Side-chain substitutions in a nanobody against Methylobacterium FlaF

The starting design is a nanobody (VHH) that sits against a helical surface of the flagellar protein FlaF from Methylobacterium. The structures and binding effects described here may be plausible, but all are computed and none is measured. Residues are numbered sequentially along each chain, with no antibody numbering scheme.

Target, possibly a single domain: MSYGASAYAKVSQTALSPREAEAAVLIKAASRLQAVQADWENQKGGLPEALNFNQKVWTIIAGAATAPESPLPEPIKTSIAQLSVFVFRRMIDTLIEPSAEKLSALISINHNIAAGLRT

Starting nanobody: EVQLQASGGGFVQPGGSLRLSCAASGATFSPYAEGWFRQAPGKEREFVSAIIYDGSVTHYYADSVKGRFTISRDNSKNTVYLQMNSLRAEDTATYYCAWLLRISPYVMQMYWGQGTQVTVSS

Here is the predicted structure of the unmutated complex.
């Protein structure tokens, strides 16, 4: 939760709405991946844990977004559904053949979805 | 609730063989991926081998184990195996199985088993 005075930064984590909570955990997952990417040679040992955290976040978010009772706007539901399979596939590919550049798409997707959840 | 049980570890001399098993129990699921990781004391967890199911069935091996280890699956027992031959001291580690299961068309979940210890020493 390192950047900016977004509306999400105005509330405690325990008081966040479901959308704000989901956006916050997506940003946290992206930040952990960025930390590994930024200092690959010294931080790549943390790659499995960072990927596992992102996987858990996406399991929850994709599950909630595709549930019948989801209140999310239809464009956001569609984006989450289309991207979730890519996220899970990229995570496994990165565990099998690690590289820093494979993290860029995951980080970007998390930021984009988090932004969409706040609008 | 899916649970993974890893077994088959033990103490073996260099050049020996072991066969690890990872059995899944709980609700019926479609695996997307299943495989093995290992972690030696003081070292980071590393990839060993996996089977990926993405329209075809592809087997992957870390360079350090190619030609010595074979991953396979028994669908009737919902179990994945790692046959480890020509074992070396550097193969000593705790071995963890992991499965990535499809729980709906858009959602997958990763499960980790408890480790099984492999010790290769004379």
């Amino acid at each position: 939760m390192s950047y900016g005075a977004s509306a999400y930064a105005k509330v405690s984590q325990t008081a966040l709405s479901p959308r704000e909570a989901e956006a916050a955990v997506l940003i946290k997952a992206a930040s952990r991946l960025q930390a590994v990417q930024a200092d690959w040679e010294n931080q790549k040992g943390g790659l499995p844990e960072a990927l596992n955290f992102n996987q858990k976040v996406w399991t929850i978010i994709a599950g909630a977004a595709t549930a019948p009772e989801s209140p999310l706007p239809e464009p956001i539901k569609t984006s989450i559904a289309q991207l979730s399979v890519f996220v899970f596939r990229r995570m496994i590919d990165t565990l099998i053949e690690p590289s820093a550049e494979k993290l860029s798409a995951l980080i970007s997707i998390n930021h984009n979805i988090a932004a969409g959840l706040r609008t | 609730e899916v649970q993974l049980q890893a077994s088959g570890g033990g103490f073996v001399q260099p050049g020996g063989s072991l066969r690890l098993s990872c059995a899944a129990s709980g609700a019926t699921f479609s695996p997307y991926a299943e495989g093995w990781f290992r972690q030696a004391p003081g070292k980071e967890r590393e990839f060993v081998s996996a089977i990926i199911y993405d329209g075809s069935v592809t087997h992957y091996y870390a360079d350090s184990v190619k030609g010595r280890f074979t991953i396979s699956r028994d669908n009737s027992k919902n179990t994945v195996y790692l046959q480890m031959n020509s074992l070396r001291a550097e193969d000593t580690a705790t071995y963890y199985c992991a499965w990535l299961l499809r729980i709906s068309p858009y959602v997958m979940q990763m499960y980790w088993g408890q480790g099984t210890q492999v010790t290769v020493s004379s």

The binder's CDR3, from Tyr106 to Met110, runs along target Gln55, Thr59, Ala62, Thr66, Ala81, Ser84 and Phe88, while its Leu100 touches target Met91. In CDR1, Tyr32 meets target Arg89 and Ala33 meets target Ile92. The binder's Phe47, Ile52 and Tyr60 gather around target Ile96, and its framework residues Phe37 and Glu44 rest on target Leu95 and Gly45, respectively. Each variant is made from the current lead, the best design so far, which at first is this one.

The first variant changes Tyr106 to Leu, and the computed result is much weaker binding. The tyrosine lies against target Thr66 and Ala81, with its backbone hydrogen-bonded to target Ser84. The leucine variant has no reliable pose, so any explanation is an inference, but a branched side chain may be a poor stand-in for a broad ring.

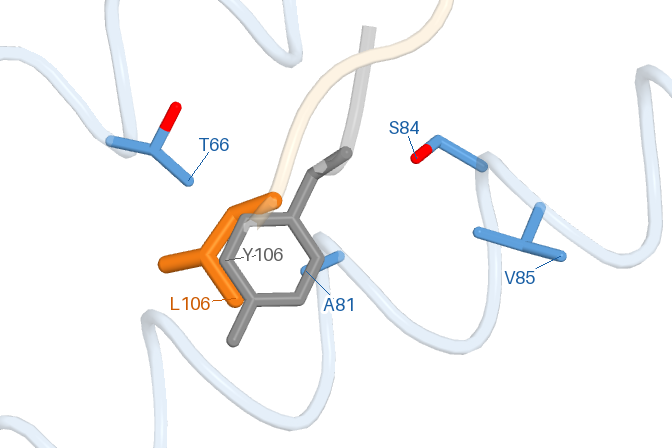
Tyr106 to Leu beside target Thr66, Ala81, Ser84 and Val85, with the old side chain gray, the new one orange and target residues blue. Dashes in these pictures mark polar contacts in a single prediction; the text follows the consensus of the predictions, so the two can differ.

Versus the current lead, Tyr32 to Arg is predicted to bind far worse. Tyr32 both rests on target Arg89 and forms a hydrogen bond with it. Arginine would put one positive charge next to another, though the variant's placement is too uncertain to confirm a clash.

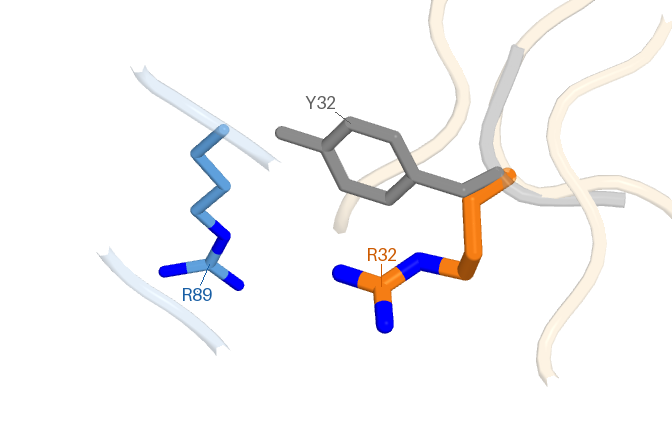
Tyr32 to Arg near target Arg89, with the variant laid onto the earlier design's pose.

After Val107 to Thr, the binder is expected to hold the target more loosely. Threonine touches target Thr59 and Ala62 just as valine does, but trades a methyl for a hydroxyl, which probably suits this snug spot less well. Farther away, binder Ile52 and Tyr60 lose target Ile96, and binder Met110 loses target Gln55.

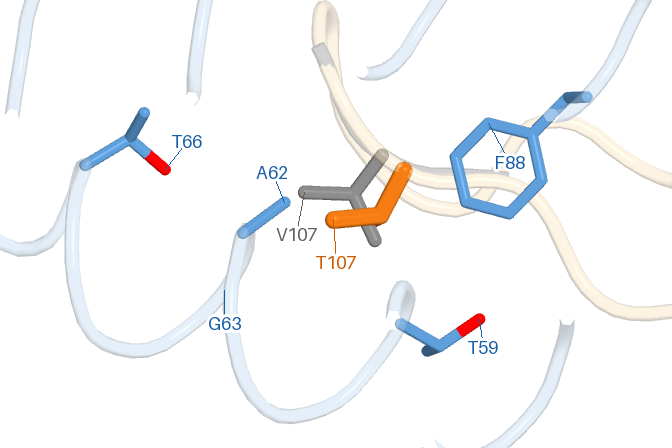
Val107 to Thr among target Thr59, Ala62, Gly63, Thr66 and Phe88.

It would seem that Tyr32 to Val leaves predicted affinity much lower. No dependable pose emerges. Valine is uncharged, so repulsion cannot be the whole story at this position. What both replacements lack is the aromatic ring and hydroxyl that tyrosine offers target Arg89.

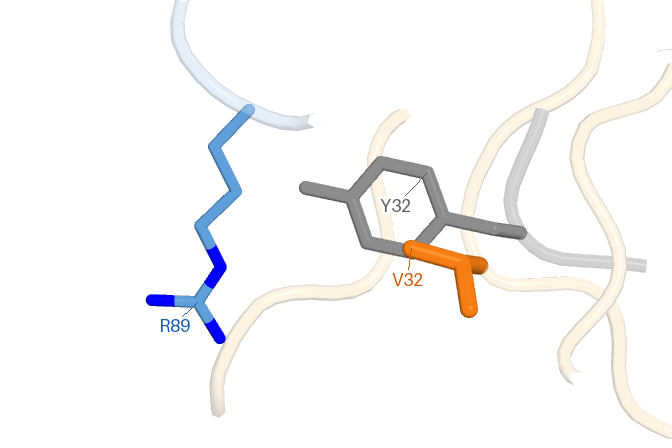
Tyr32 to Val near target Arg89.

Pairing Ala33 to Leu with Met108 to Gln badly hurts modelled binding. In the lead, the small Ala33 fits against target Ile92, while Met108 lies on target Phe88 and makes a backbone hydrogen bond to target Thr59. Leucine might crowd the first site and glutamine might be too polar for the second, but the pose is unresolved and neither can be singled out.

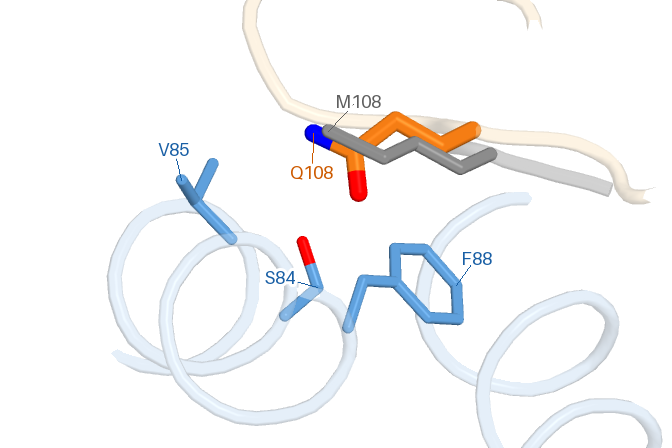
Met108 to Gln beside target Ser84, Val85 and Phe88.

The computation for Ile52 to Val gives tighter binding. Isoleucine sits against target Ile96, whereas valine, one carbon shorter, only grazes it. Less contact does not obviously explain a gain, although the trim may let neighbouring residues settle more comfortably. This variant becomes the current lead.

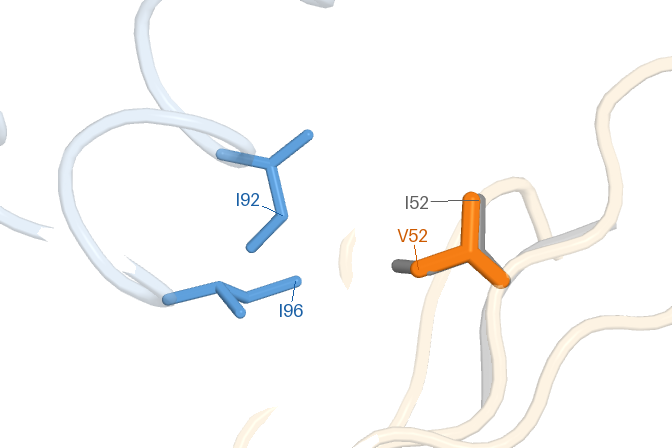
Ile52 to Val near target Ile92 and Ile96.

Compared with that lead, Tyr106 to Phe binds worse in the model. Phenylalanine keeps the contacts with target Thr66 and Ala81 and the backbone hydrogen bond to target Ser84. The hydroxyl therefore appears to contribute something that these contacts do not reveal.

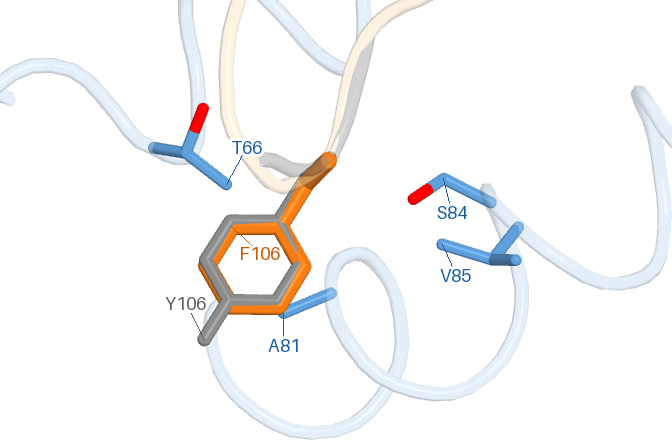
Tyr106 to Phe beside target Thr66, Ala81, Ser84 and Val85.

With Ile103 to Val and Met110 to Leu together, the predicted hold on the target is far looser. Ile103 only brushes target Thr59, while Met110 lies along target Gln55 and hydrogen-bonds to it through the backbone. Losing the flexible methionine could matter, but the variant cannot be placed with confidence and the two effects cannot be separated.

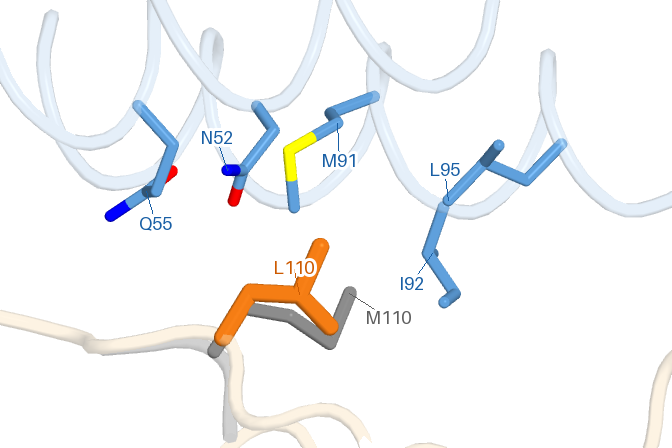
Met110 to Leu among target Asn52, Gln55, Met91, Ile92 and Leu95.

Combining Leu100 to Val with Tyr106 to Asp appears to lower computed affinity. Valine still reaches target Ile92, as leucine does in the current lead. Aspartate keeps target Ala81 but gives up target Thr66 and the backbone bond to target Ser84, and binder Ala33 slips off target Ile92. The visible losses centre on position 106, though either substitution could contribute.

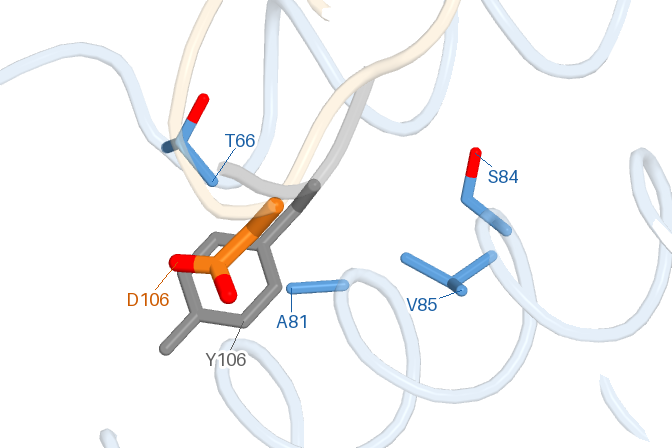
Tyr106 to Asp beside target Thr66, Ala81, Ser84 and Val85.

The double substitution Tyr32 to Gln and Met108 to Asn is predicted to hurt binding severely. It replaces the ring on target Arg89 and the methionine on target Phe88 with polar amides, and no trustworthy pose remains. Both side chains probably cover their partners less well, but their shares of the loss are unknown.

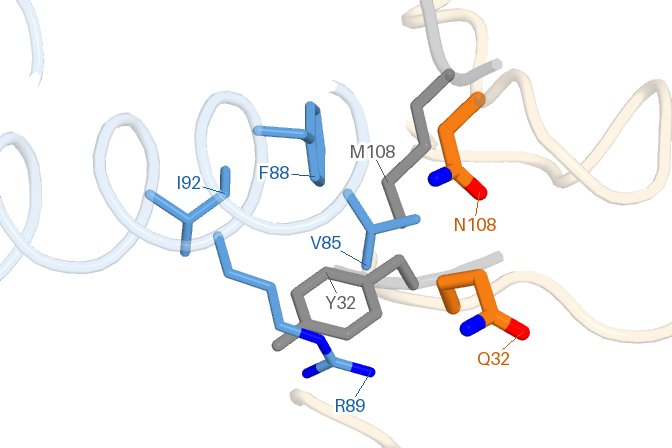
Met108 to Asn and Tyr32 to Gln near target Val85, Phe88, Arg89 and Ile92.

For Glu34 to Val together with Leu100 to Met, the computed outcome is tighter binding. Position 34 makes no lasting contact with the target in either form, and methionine touches target Ile92 as leucine does. Removing a charge near a nonpolar interface might help, as might a more adaptable side chain at 100, but the contacts do not settle it. Both substitutions are carried forward.

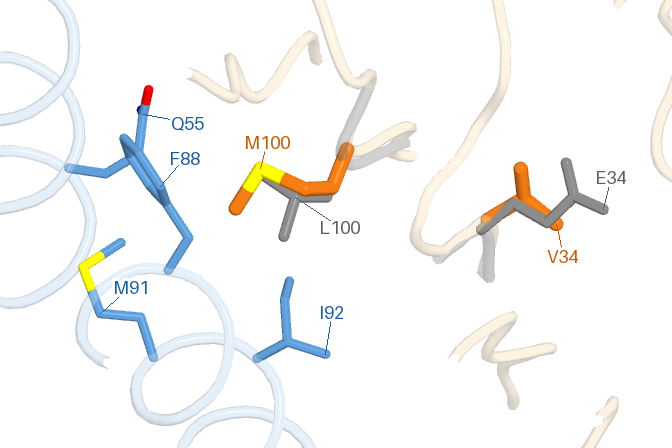
Leu100 to Met and Glu34 to Val, shown with target Gln55, Phe88, Met91 and Ile92.

Against this new lead, Ile103 to Leu is predicted to bind better. Neither residue touches the target consistently, yet binder Met100 now reaches target Phe88. The effect is probably indirect, with the altered branching letting CDR3 present its neighbours better. Leu103 joins the lead.

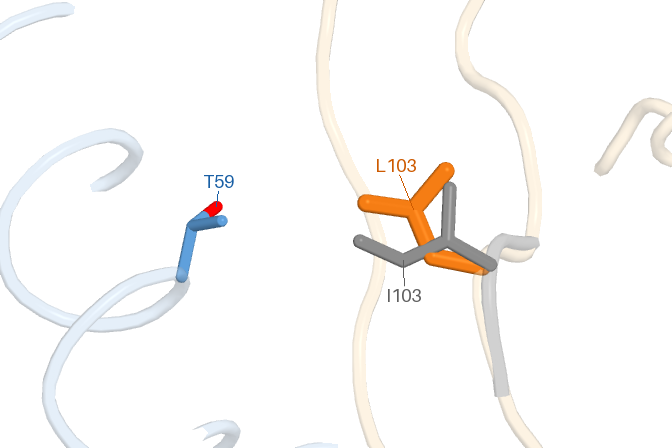
Ile103 to Leu near target Thr59.

After Val52 to Trp and Val107 to Asn, the modelled binder holds on much more loosely. Val52 only skims target Ile92 and Ile96, and Val107 fits against target Thr59 and Ala62. The variant has no convincing pose. Excess bulk at 52 and polarity at 107 would each agree with earlier results, but this pair isolates neither.

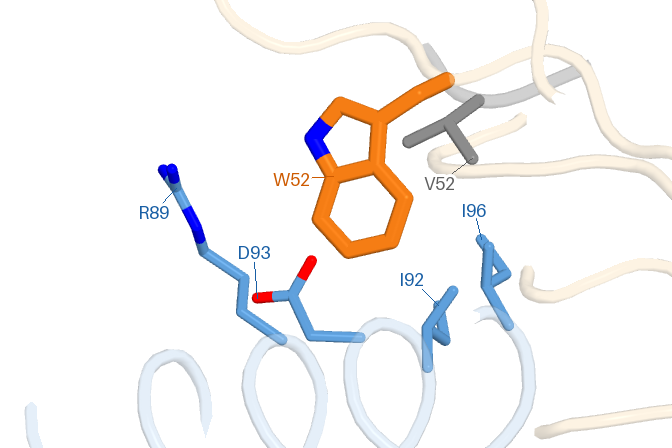
Val52 to Trp beside target Arg89, Ile92, Asp93 and Ile96.

Met108 to Gly would seem to leave predicted affinity lower. The backbone hydrogen bond to target Thr59 survives, but without a side chain the contact with target Phe88 disappears. Binder Met110 also loses target Ile92, and binder Arg102 comes close to the like charge of target Arg89. The backbone bond alone apparently cannot do the job of this position.

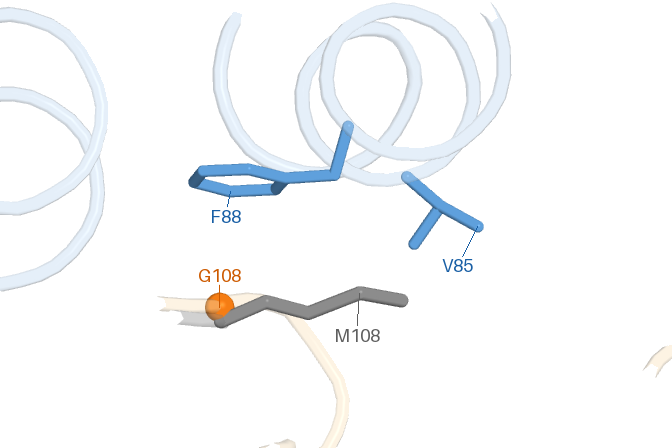
Met108 to Gly near target Val85 and Phe88.

Tyr106 to Asp, this time alone, greatly hurts computed binding. Here aspartate retains target Thr66, Ala81 and the backbone bond to target Ser84, although binder Met110 loses target Ile92. Touching the same residues is not the same as suiting them: a short carboxylate covers less surface and is likely costly to shield from water with no positive partner.

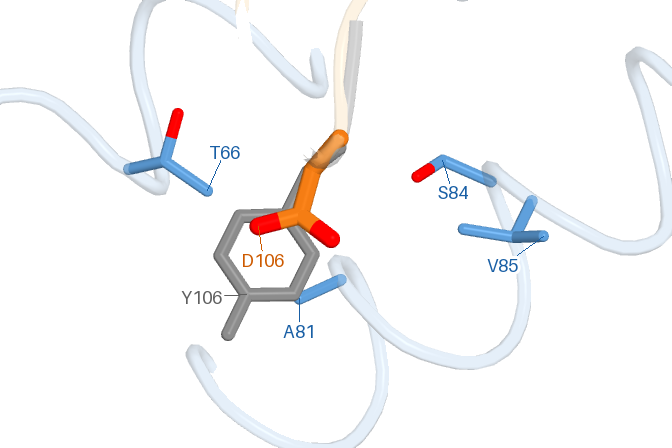
Tyr106 to Asp as a single substitution, beside target Thr66, Ala81, Ser84 and Val85.

The prediction for Asp54 to Leu is much weaker binding. In the current lead, this CDR2 aspartate forms a salt bridge with target Arg89. Leucine still touches the arginine but cannot pair with its charge, which is the likeliest cause. Binder Met100 also loses target Phe88, and binder Met110 loses target Ile92.

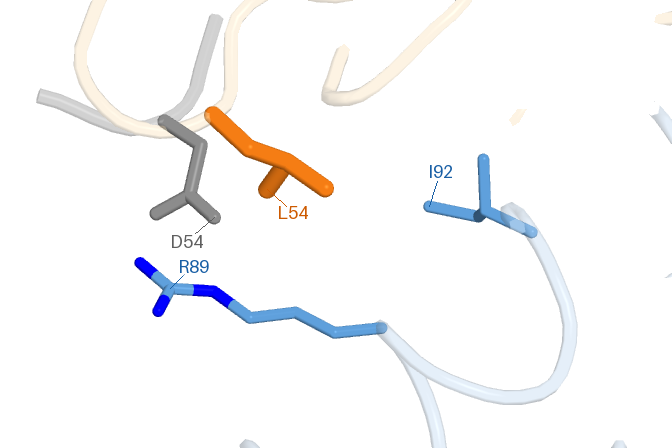
Asp54 to Leu near target Arg89 and Ile92.

Versus the current lead, Asp54 to Glu with Met108 to Tyr is expected to bind about equally well. Glutamate preserves the salt bridge to target Arg89. Tyrosine keeps the contact with target Phe88 and the backbone bond to target Thr59, and adds a hydrogen bond to target Arg89. Binder Arg102 moves near that same arginine, perhaps offsetting the gain. The pair is tolerated, but the lead is unchanged.

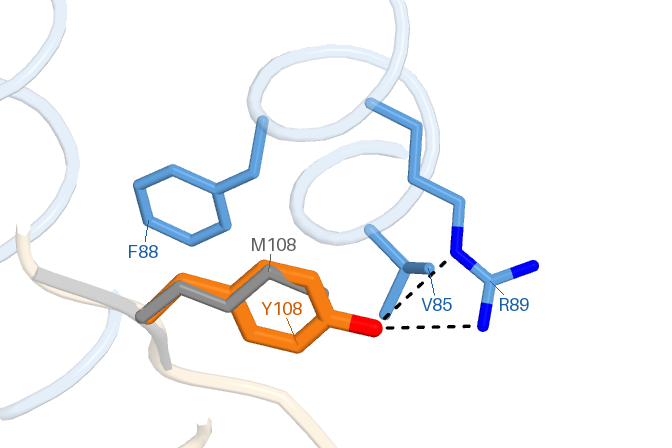
Met108 to Tyr beside target Val85, Phe88 and Arg89.

After Val107 to Tyr, the predicted grip is far looser. Valine rests on target Thr59 and Ala62, whereas tyrosine keeps Ala62, leaves Thr59 and reaches target Gly63 and Phe88. The ring probably cannot fit where valine does, and its new contacts do not compensate.

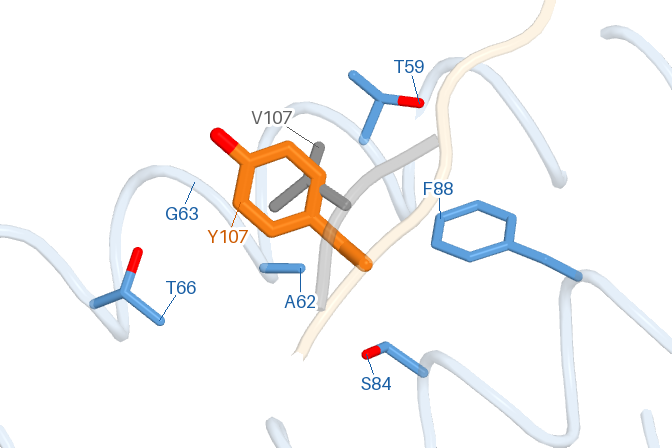
Val107 to Tyr among target Thr59, Ala62, Gly63, Thr66, Ser84 and Phe88.

The best design overall carries Glu34 to Val, Ile52 to Val, Leu100 to Met and Ile103 to Leu. It is predicted to bind far better than the starting nanobody, with a confidently modelled interface.

Final nanobody: EVQLQASGGGFVQPGGSLRLSCAASGATFSPYAVGWFRQAPGKEREFVSAIVYDGSVTHYYADSVKGRFTISRDNSKNTVYLQMNSLRAEDTATYYCAWMLRLSPYVMQMYWGQGTQVTVSS

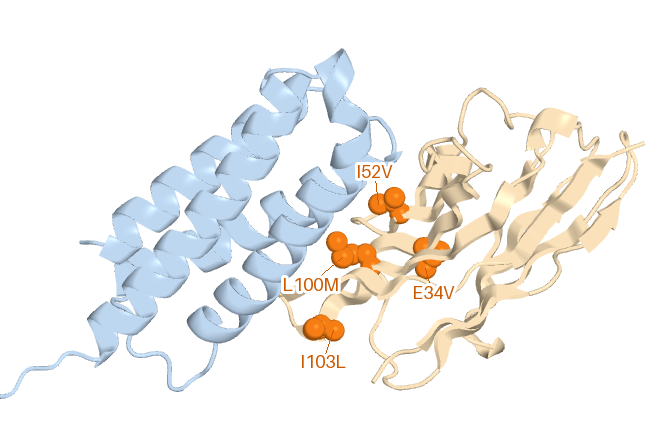
The whole final complex, with the target pale blue, the binder pale orange and side chains that differ from the start as orange spheres.

For this target, the predictions favor a largely nonpolar interface with a well-placed negative charge. Target Arg89 is best met by a carboxylate at binder position 54 and a tyrosine at 32. In CDR3, they favor tyrosine at 106 over target Thr66 and Ala81, compact valine at 107 against target Thr59 and Ala62, and a large side chain at 108 on target Phe88, either methionine or, alongside Glu54, tyrosine. Backbone hydrogen bonds to target Ser84 and Thr59 anchor this stretch. Binder Ala33, Met100 and Met110 cover target Ile92, and binder Phe47, Ala50 and Tyr60 cover target Ile96, though these roles are less directly tested.

The predictions argue against replacing either tyrosine at 32 or 106, removing the charge at 54, stripping the side chain from 108, or making 107 polar or bulky. They favor modest nonpolar adjustments around those anchors, such as valine at 52 and leucine at 103, even where the residue itself hardly meets the target.